User: The target is an HTH luxR-type domain-containing protein from Bacillota: MSTYRPEKILDRLTPREIELLQKLVQSQSMKELAKELYISERTLYNHLTNIYSKLDASNLIEAYNKAMELGYINPVM

The starting binder is a nanobody: QVQLVQSGGGLVQAGGSLRLSCAASVRISDIFKIGWYRQAPGKQRELVADIIAGSFTNYADSGKGRFTISRDNAKNTVYLQMNRLKPEDTAVYYCHAWSLGSIDFGAWGQGTQVTVSS

A model of the two together, with the target as the first chain:
Amino acid sequence: MSTYRPEKILDRLTPREIELLQKLVQSQSMKELAKELYISERTLYNHLTNIYSKLDASNLIEAYNKAMELGYINPVM
Amino acid sequence: QVQLVQSGGGLVQAGGSLRLSCAASVRISDIFKIGWYRQAPGKQRELVADIIAGSFTNYADSGKGRFTISRDNAKNTVYLQMNRLKPEDTAVYYCHAWSLGSIDFGAWGQGTQVTVSS
Repeated sequence: MSTYRPEKILDRLTPREIELLQKLVQSQSMKELAKELYISERTLYNHLTNIYSKLDASNLIEAYNKAMELGYINPVM
Repeated sequence: QVQLVQSGGGLVQAGGSLRLSCAASVRISDIFKIGWYRQAPGKQRELVADIIAGSFTNYADSGKGRFTISRDNAKNTVYLQMNRLKPEDTAVYYCHAWSLGSIDFGAWGQGTQVTVSS
């Protein structure tokens, strides 16, 4: 375990980004998620890219798990 | 294109057990959400159980305590073990998987009939 690590700490997740991660659990497709958020699929992808950057994550699974570890989202349901 | 191939199901007496299988054409560890829905005649399709982010299991109240979702990464397969089956569990069961990110996809299995007789 590393005792010190310089990390990028720029911004916290916004309420919209948290909402996006929470709705992932209930969604059945990218199209459905974008519709529920009232955005285009391209805009949804841009939100995901920003979330990945803020969490220093490379994919959705890593981003979701990091968001749970940091307390942004509830691990139950 | 991701493909989900289901197996298992059939006719069973109330109180019995069945195990449903869903084999994926991609690694299960690369799938954000994979699980089971069911649809009884005249009803809306409803969630039964899923695995999220490879770790977190969720169960609908109707099957909680009786159904167990699991995975075998080596076989690229997800299982739904259904115990103490009731006639109201009769439905077509569908495997569903989706992910976003480097590979965006959504896929449904072909459906498997489960019939529970009294």

How does it sit on the target?

Advisor: It has no reliable predicted placement. All structures and binding effects here are inferred by computation, not observed. Numbering runs sequentially along each chain, without an antibody scheme. Each step makes swaps in the binder and is compared with the parent, the best design so far.

User: What does G106I do in CDR3?

Advisor: Predicted affinity is about unchanged, and the parent stays. Flexible glycine becomes a branched hydrophobic residue, but the binder's placement remains uncertain.

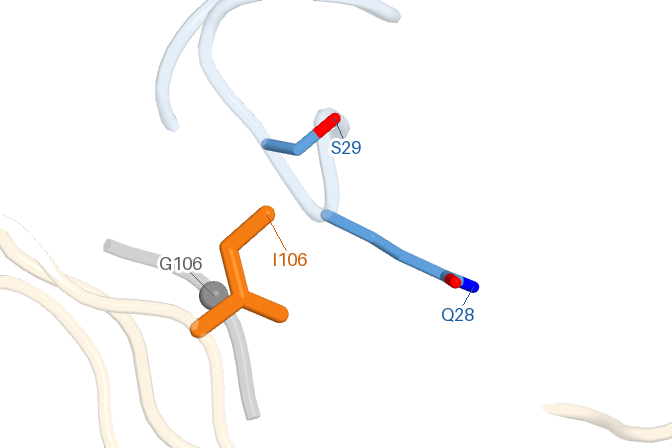
G106I near target Q28 and S29, with the old residue gray, the new one orange and the target's residues blue. These views use one predicted model apiece and draw its polar contacts as dashes; only those that persist from model to model count as bonds in the text.

User: What about F32A/F56V/N58V, across CDR1 and CDR2?

Advisor: Predicted affinity decreases, so the swaps are dropped. Two aromatic rings disappear, but neither design docks clearly enough to show what that costs.

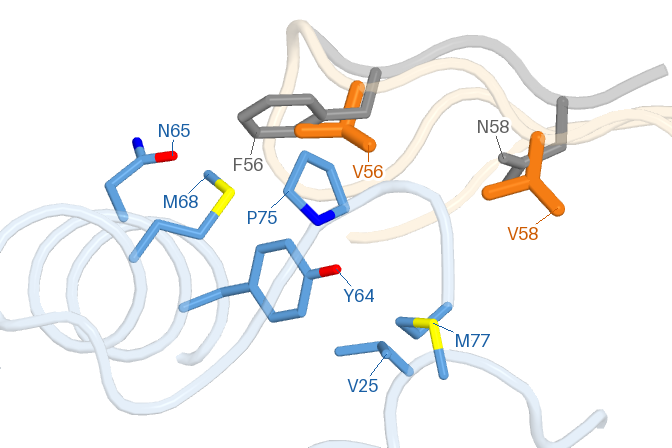
F56V/N58V near target V25, Y64, M68 and M77.

User: And W98R in CDR3?

Advisor: This is a poorer predicted binder. A flexible cation replaces a broad ring, with no dependable contacts to explain the result.

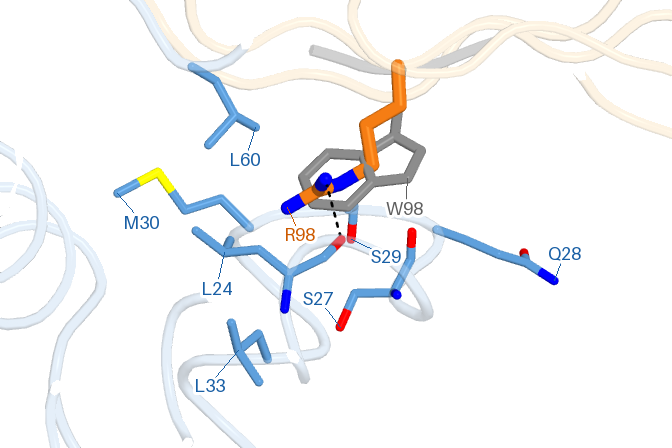
W98R near target S27, Q28 and M30.

User: How does F32V fare?

Advisor: It is predicted to be harmful. Valine offers less packing surface than phenylalanine, though without a settled placement that explanation is a guess.

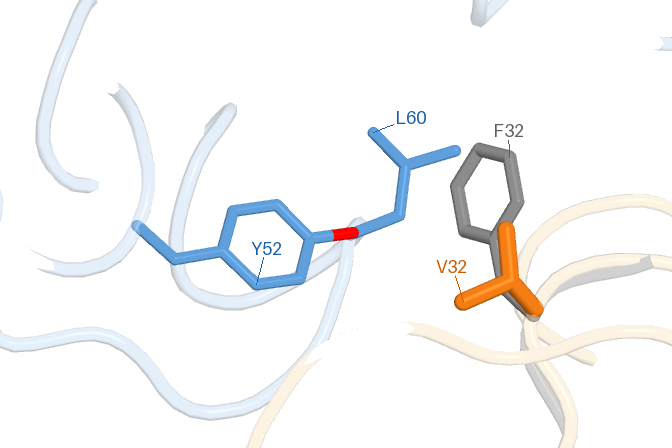
F32V near target Y52 and L60, with the old binder laid onto the new pose.

User: What happens with L100K in CDR3?

Advisor: A weaker binder is expected, so the starting design remains the parent. Lysine adds positive charge, but where it lies against the target is unresolved.

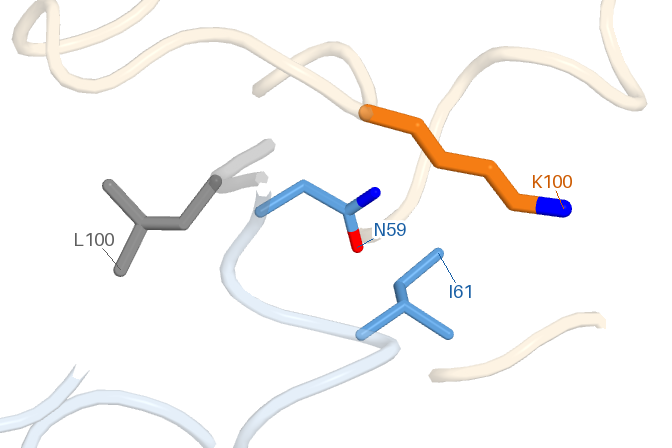
L100K near target N59 and I61, with the old binder laid onto the new pose.

User: And L100E?

Advisor: Predicted affinity increases, and this becomes the parent. The binder now takes a defined position, with its E100 against target L60. Glutamate outperforming lysine might reflect a charge preference, but a contact with leucine does not explain one.

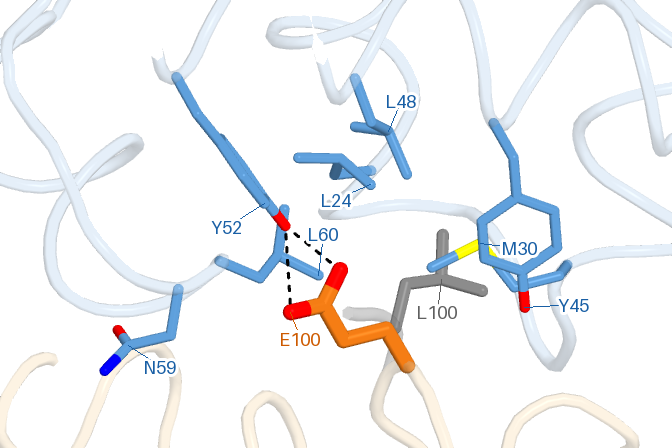
L100E near target M30, Y45 and L60.

User: What does I31T/F32Y/F56G do?

Advisor: It is predicted to destabilize the complex greatly. In the parent, binder I31 grazes target I61, binder F32 nestles among target L24, L60, I61 and Y64, and binder F56 meets target M68. The swaps make these hydrophobic side chains more polar or remove them, which may be why the defined placement vanishes.

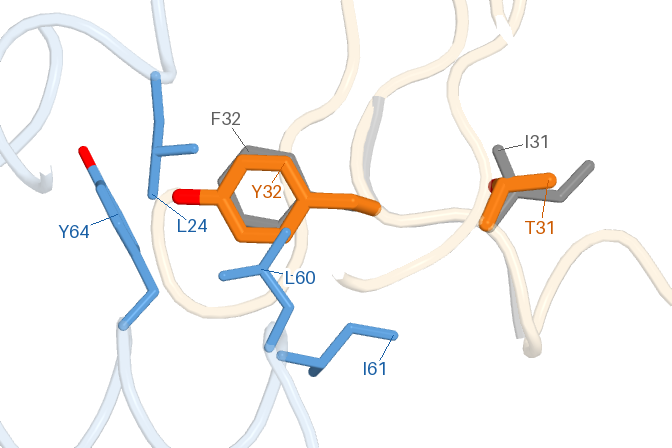
I31T/F32Y laid onto the parent's pose, near target L24, L60, I61 and Y64.

User: And I52M/W98L/D104F?

Advisor: Predicted affinity falls sharply. The parent's I52 touches target V25 and Y64, and its D104 touches target M30. Its W98 covers target L24 and S27 through M30, hydrogen-bonding to the S27 backbone. Leucine cannot make that bond, but any of the swaps could account for the variant's uncertain docking.

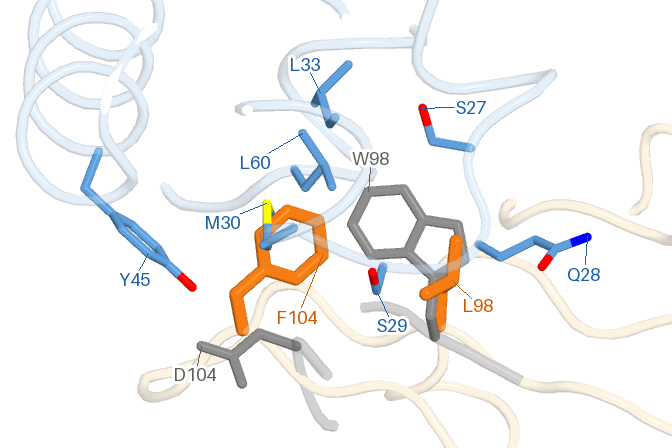
W98L/D104F laid onto the parent's pose, near target S27, Q28, S29 and M30.

User: What about F32Y alone?

Advisor: A much weaker binder is expected, with no reliable placement. Tyrosine adds only a hydroxyl, so the patch formed by target L24, L60, I61 and Y64 probably lacks either the room or a hydrogen-bond partner for it.

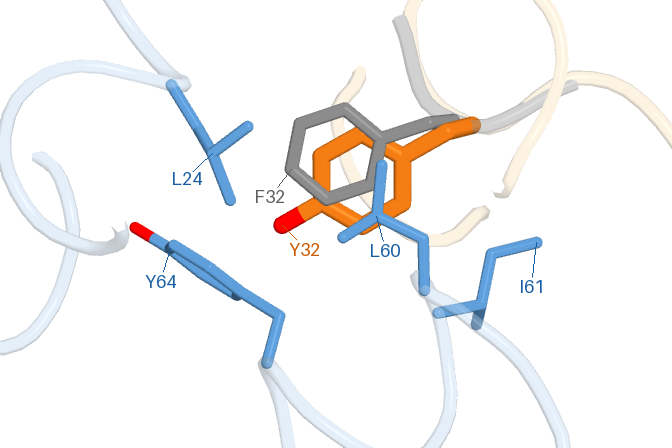
F32Y laid onto the parent's pose, near target L24, L60, I61 and Y64.

User: And F32Y/N58Y/S99P?

Advisor: This is a far poorer predicted binder, again without a clear position. The parent's N58 rests on target V76 and M77, while its S99 has no consistent partner. A bulky ring or a stiffening proline could hurt, but F32Y may be enough by itself.

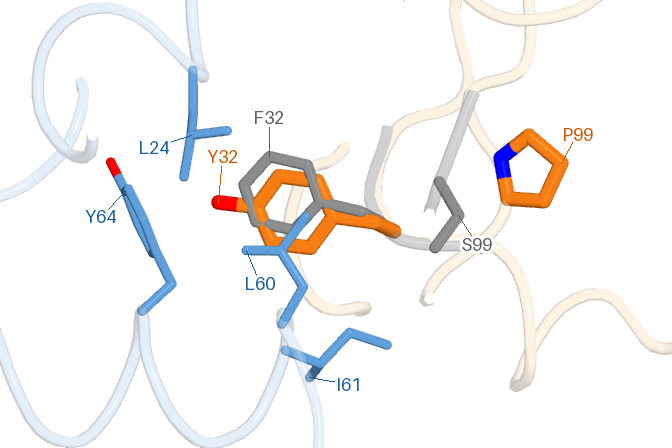
F32Y/S99P laid onto the parent's pose, near target L24, L60, I61 and Y64.

User: What does K33I do in CDR1?

Advisor: It is predicted to be very harmful, so the parent still carries only L100E. Binder K33 hydrogen-bonds to the backbone of target V25 and S27. Isoleucine's branched side chain cannot, and apparently offers nothing in exchange, as the docking becomes uncertain.

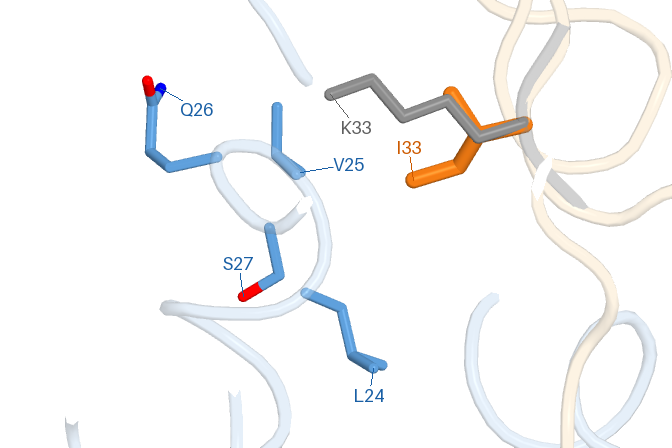
K33I laid onto the parent's pose, near target V25 and S27.

User: How about N58R/E100I/S102D?

Advisor: The set is predicted to stabilize the complex, and all three swaps carry forward. Binder position 58 leaves target V76 and M77 for V25, where the long arginine both packs and donates a backbone hydrogen bond. Binder I100 only brushes target L60, and position 102 has no lasting contact before or after. The new bond plausibly helps, but this step does not isolate it.

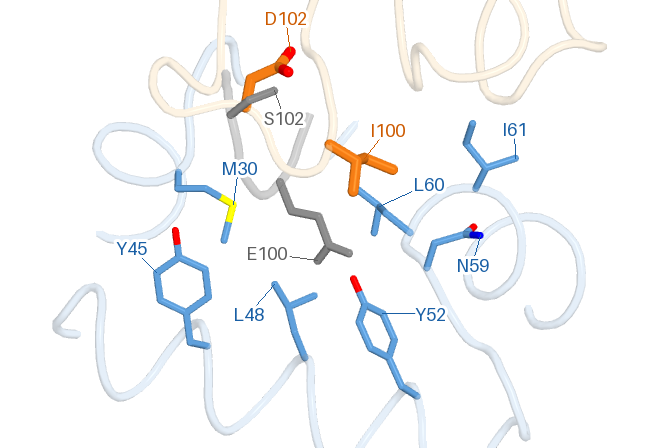
E100I/S102D near target M30, Y45 and L60.

User: What does W98R do on this parent?

Advisor: Predicted affinity decreases steeply, and the swap is dropped. Binder W98 lies across target L24 and S27 through M30, whereas the arginine variant has no settled placement. This parent seems to depend on the ring's broad surface.

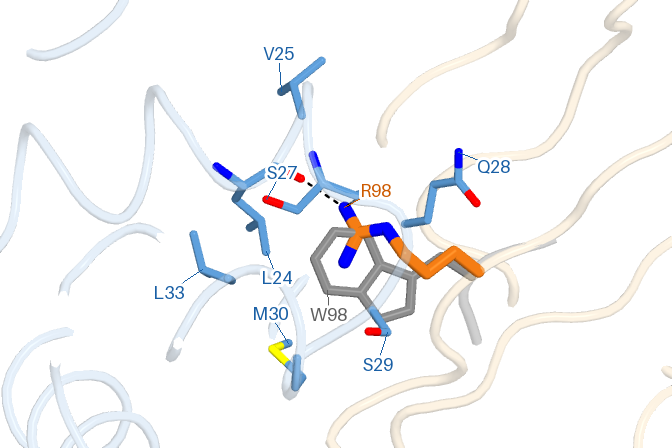
W98R near target L24, S27, Q28, S29 and M30.

User: And A53T/H96Q/W98H?

Advisor: This is expected to be a far weaker binder, so the parent stays. Binder A53 sits against target Y64 and binder H96 against target Q28. Altering both while shrinking the ring at 98 leaves the docking unresolved, and the blame cannot be divided.

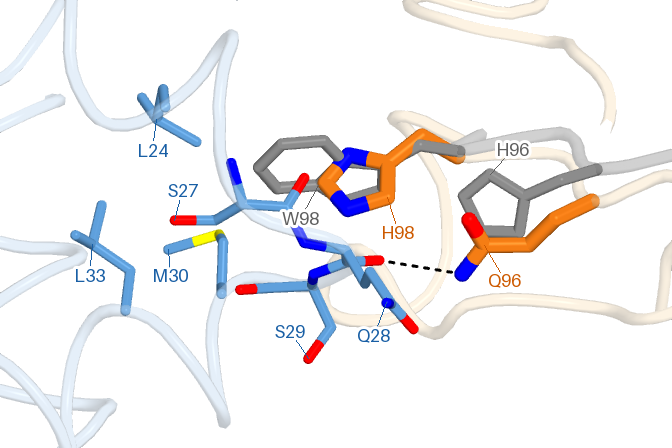
H96Q/W98H near target S27, Q28 and M30.

User: What about K33F/F56W/F105W?

Advisor: It is a better predicted binder and becomes the parent. Binder F33 gives up lysine's backbone bonds and only skims target V25. Binder W56 keeps target M68, trades P75 for Y64, and hydrogen-bonds to N65, which a phenylalanine side chain cannot do. Binder position 105 still has no regular partner.

The whole binder also shifts. Its F32, L47 and A53 gain contacts with target V25, M77 and I61, respectively. Its R58 loses the bond to target V25, its W98 leaves target S29, and its W108 leaves target Q28. This step alone cannot assign the credit.

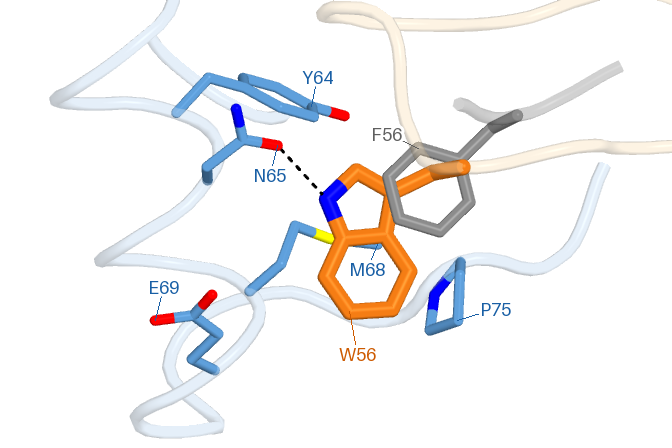
F56W near target Y64, N65 and M68.

User: And W98R/I103Y/D104E?

Advisor: Together they are predicted to be helpful, and all are kept. Where binder W98 lay on target V25, S27 and Q28, R98 touches Q28 and hydrogen-bonds to the S27 backbone. Binder D104 hardly reached target M30, but the longer E104 lies against S29 and M30 and bonds to the M30 backbone. Binder position 103 makes no persistent contact either way.

Binder R58 regains its bond to target V25 and meets V76, while binder F33 settles onto V25 as binder F32 leaves it. Arginine at 98 fared poorly alone, so its acceptance here may depend on the shifted pose or the accompanying swaps.

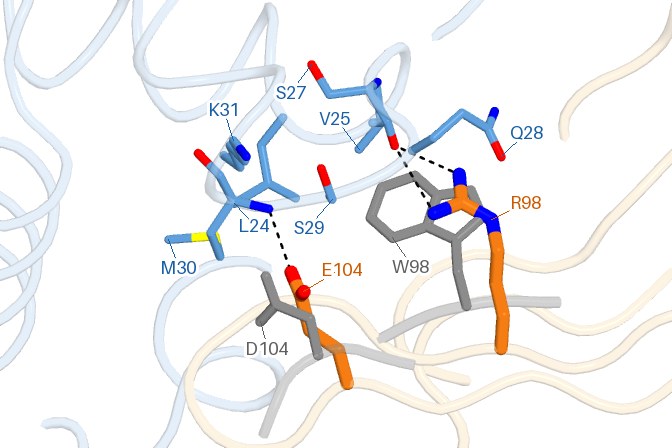
W98R/D104E near target S27, Q28, S29 and M30.

User: What does F33K/G54N/T57I do?

Advisor: It is predicted to destabilize the complex severely and is discarded. Binder K33 replaces packing on target V25 with a backbone hydrogen bond, while binder R58 loses its own bond there. In CDR2, N54 finds no steady partner and I57 just grazes target V76. Binder I100 also trades target S27 for L60.

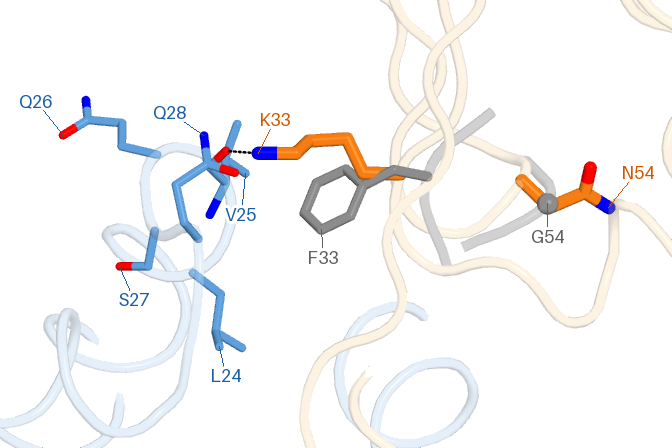
F33K/G54N near target L24, V25 and S27.

User: And F33K/I100L/E104D?

Advisor: Predicted affinity drops greatly, so the parent stands. Binder K33 again bonds to the backbone of target V25, and binder R58 moves its packing from target V76 to V25. Binder L100 keeps target S29 and M30 but loses L24 and S27, while binder D104 retains glutamate's contacts. Lost packing at 33 or 100 therefore seems the likelier cause.

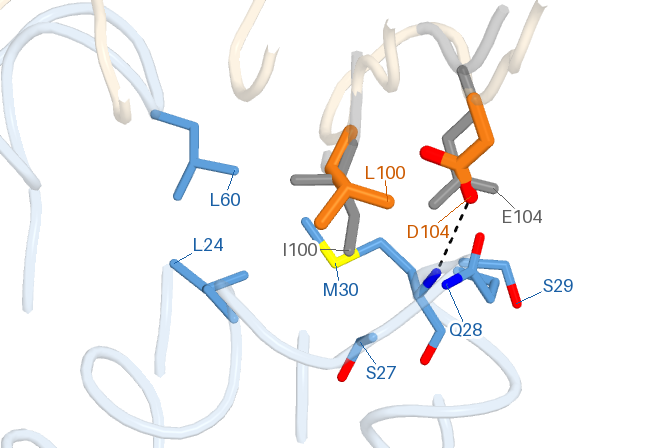
I100L/E104D near target L24, S27, S29 and M30.

User: What about F33K by itself?

Advisor: It gives a much poorer predicted binder and is rejected. Lysine bonds to the backbone of target V25, but the ring's packing there is gone, as is binder R58's bond. Binder F32 loses target I61, and binder R98 switches its backbone bond from target S27 to Q28. In this parent, phenylalanine appears to support its neighbours' contacts. The earlier K33I result suggests that hydrophobicity alone is not enough.

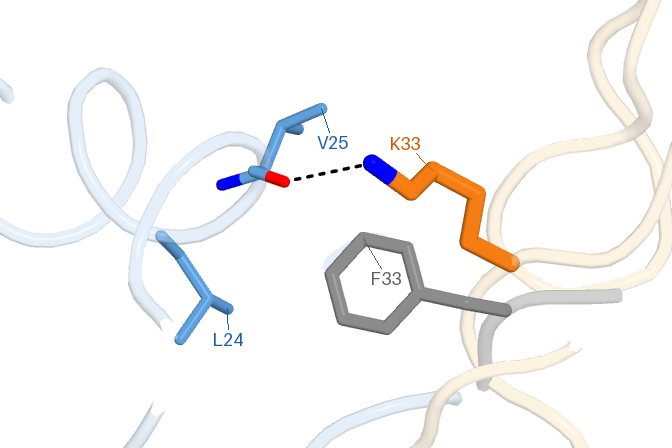
F33K near target L24 and V25.

User: Which design is best overall?

Advisor: The one carrying K33F/F56W/N58R/W98R/L100I/S102D/I103Y/D104E/F105W. It has a confidently modelled interface and is expected to be a far stronger binder than the start: QVQLVQSGGGLVQAGGSLRLSCAASVRISDIFFIGWYRQAPGKQRELVADIIAGSWTRYADSGKGRFTISRDNAKNTVYLQMNRLKPEDTAVYYCHARSIGDYEWGAWGQGTQVTVSS

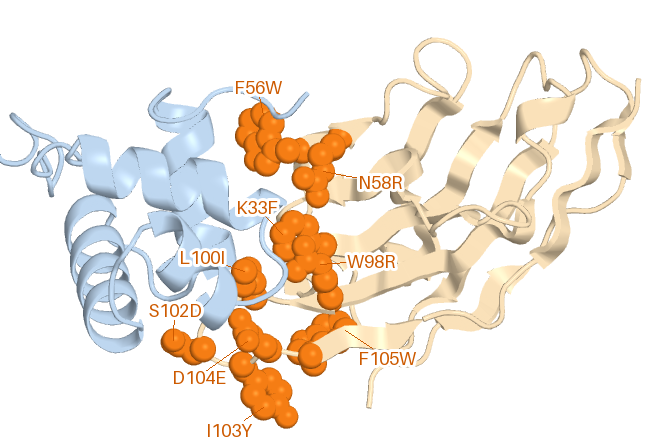
The whole complex, with the target pale blue, the binder pale orange and side chains that differ from the start as orange spheres.

User: What does this target want from a binder?

Advisor: The predictions favor a hydrophobic centre bordered by hydrogen bonds. Binder F32 fills the patch of target L24, L60, I61 and Y64, while binder F33 and I52 cover target V25. A small A53 and a large W56 on the binder both meet target Y64 and bond to N65.

Around them, the binder's long polar R58, R98 and E104 reach the target backbone at V25, S27 and M30, respectively. Its branched I100 lies on target L24, S27, S29 and M30, and its G101 backbone bonds to target Y45. Most retained swaps arrive in groups, so their separate worth is uncertain, especially at binder 102, 103 and 105, which lack steady contacts.

The predictions disfavor a hydroxyl or a smaller side chain at binder 32, lysine at 33 once this interface has formed, and arginine at 98 as a lone swap in the earlier designs.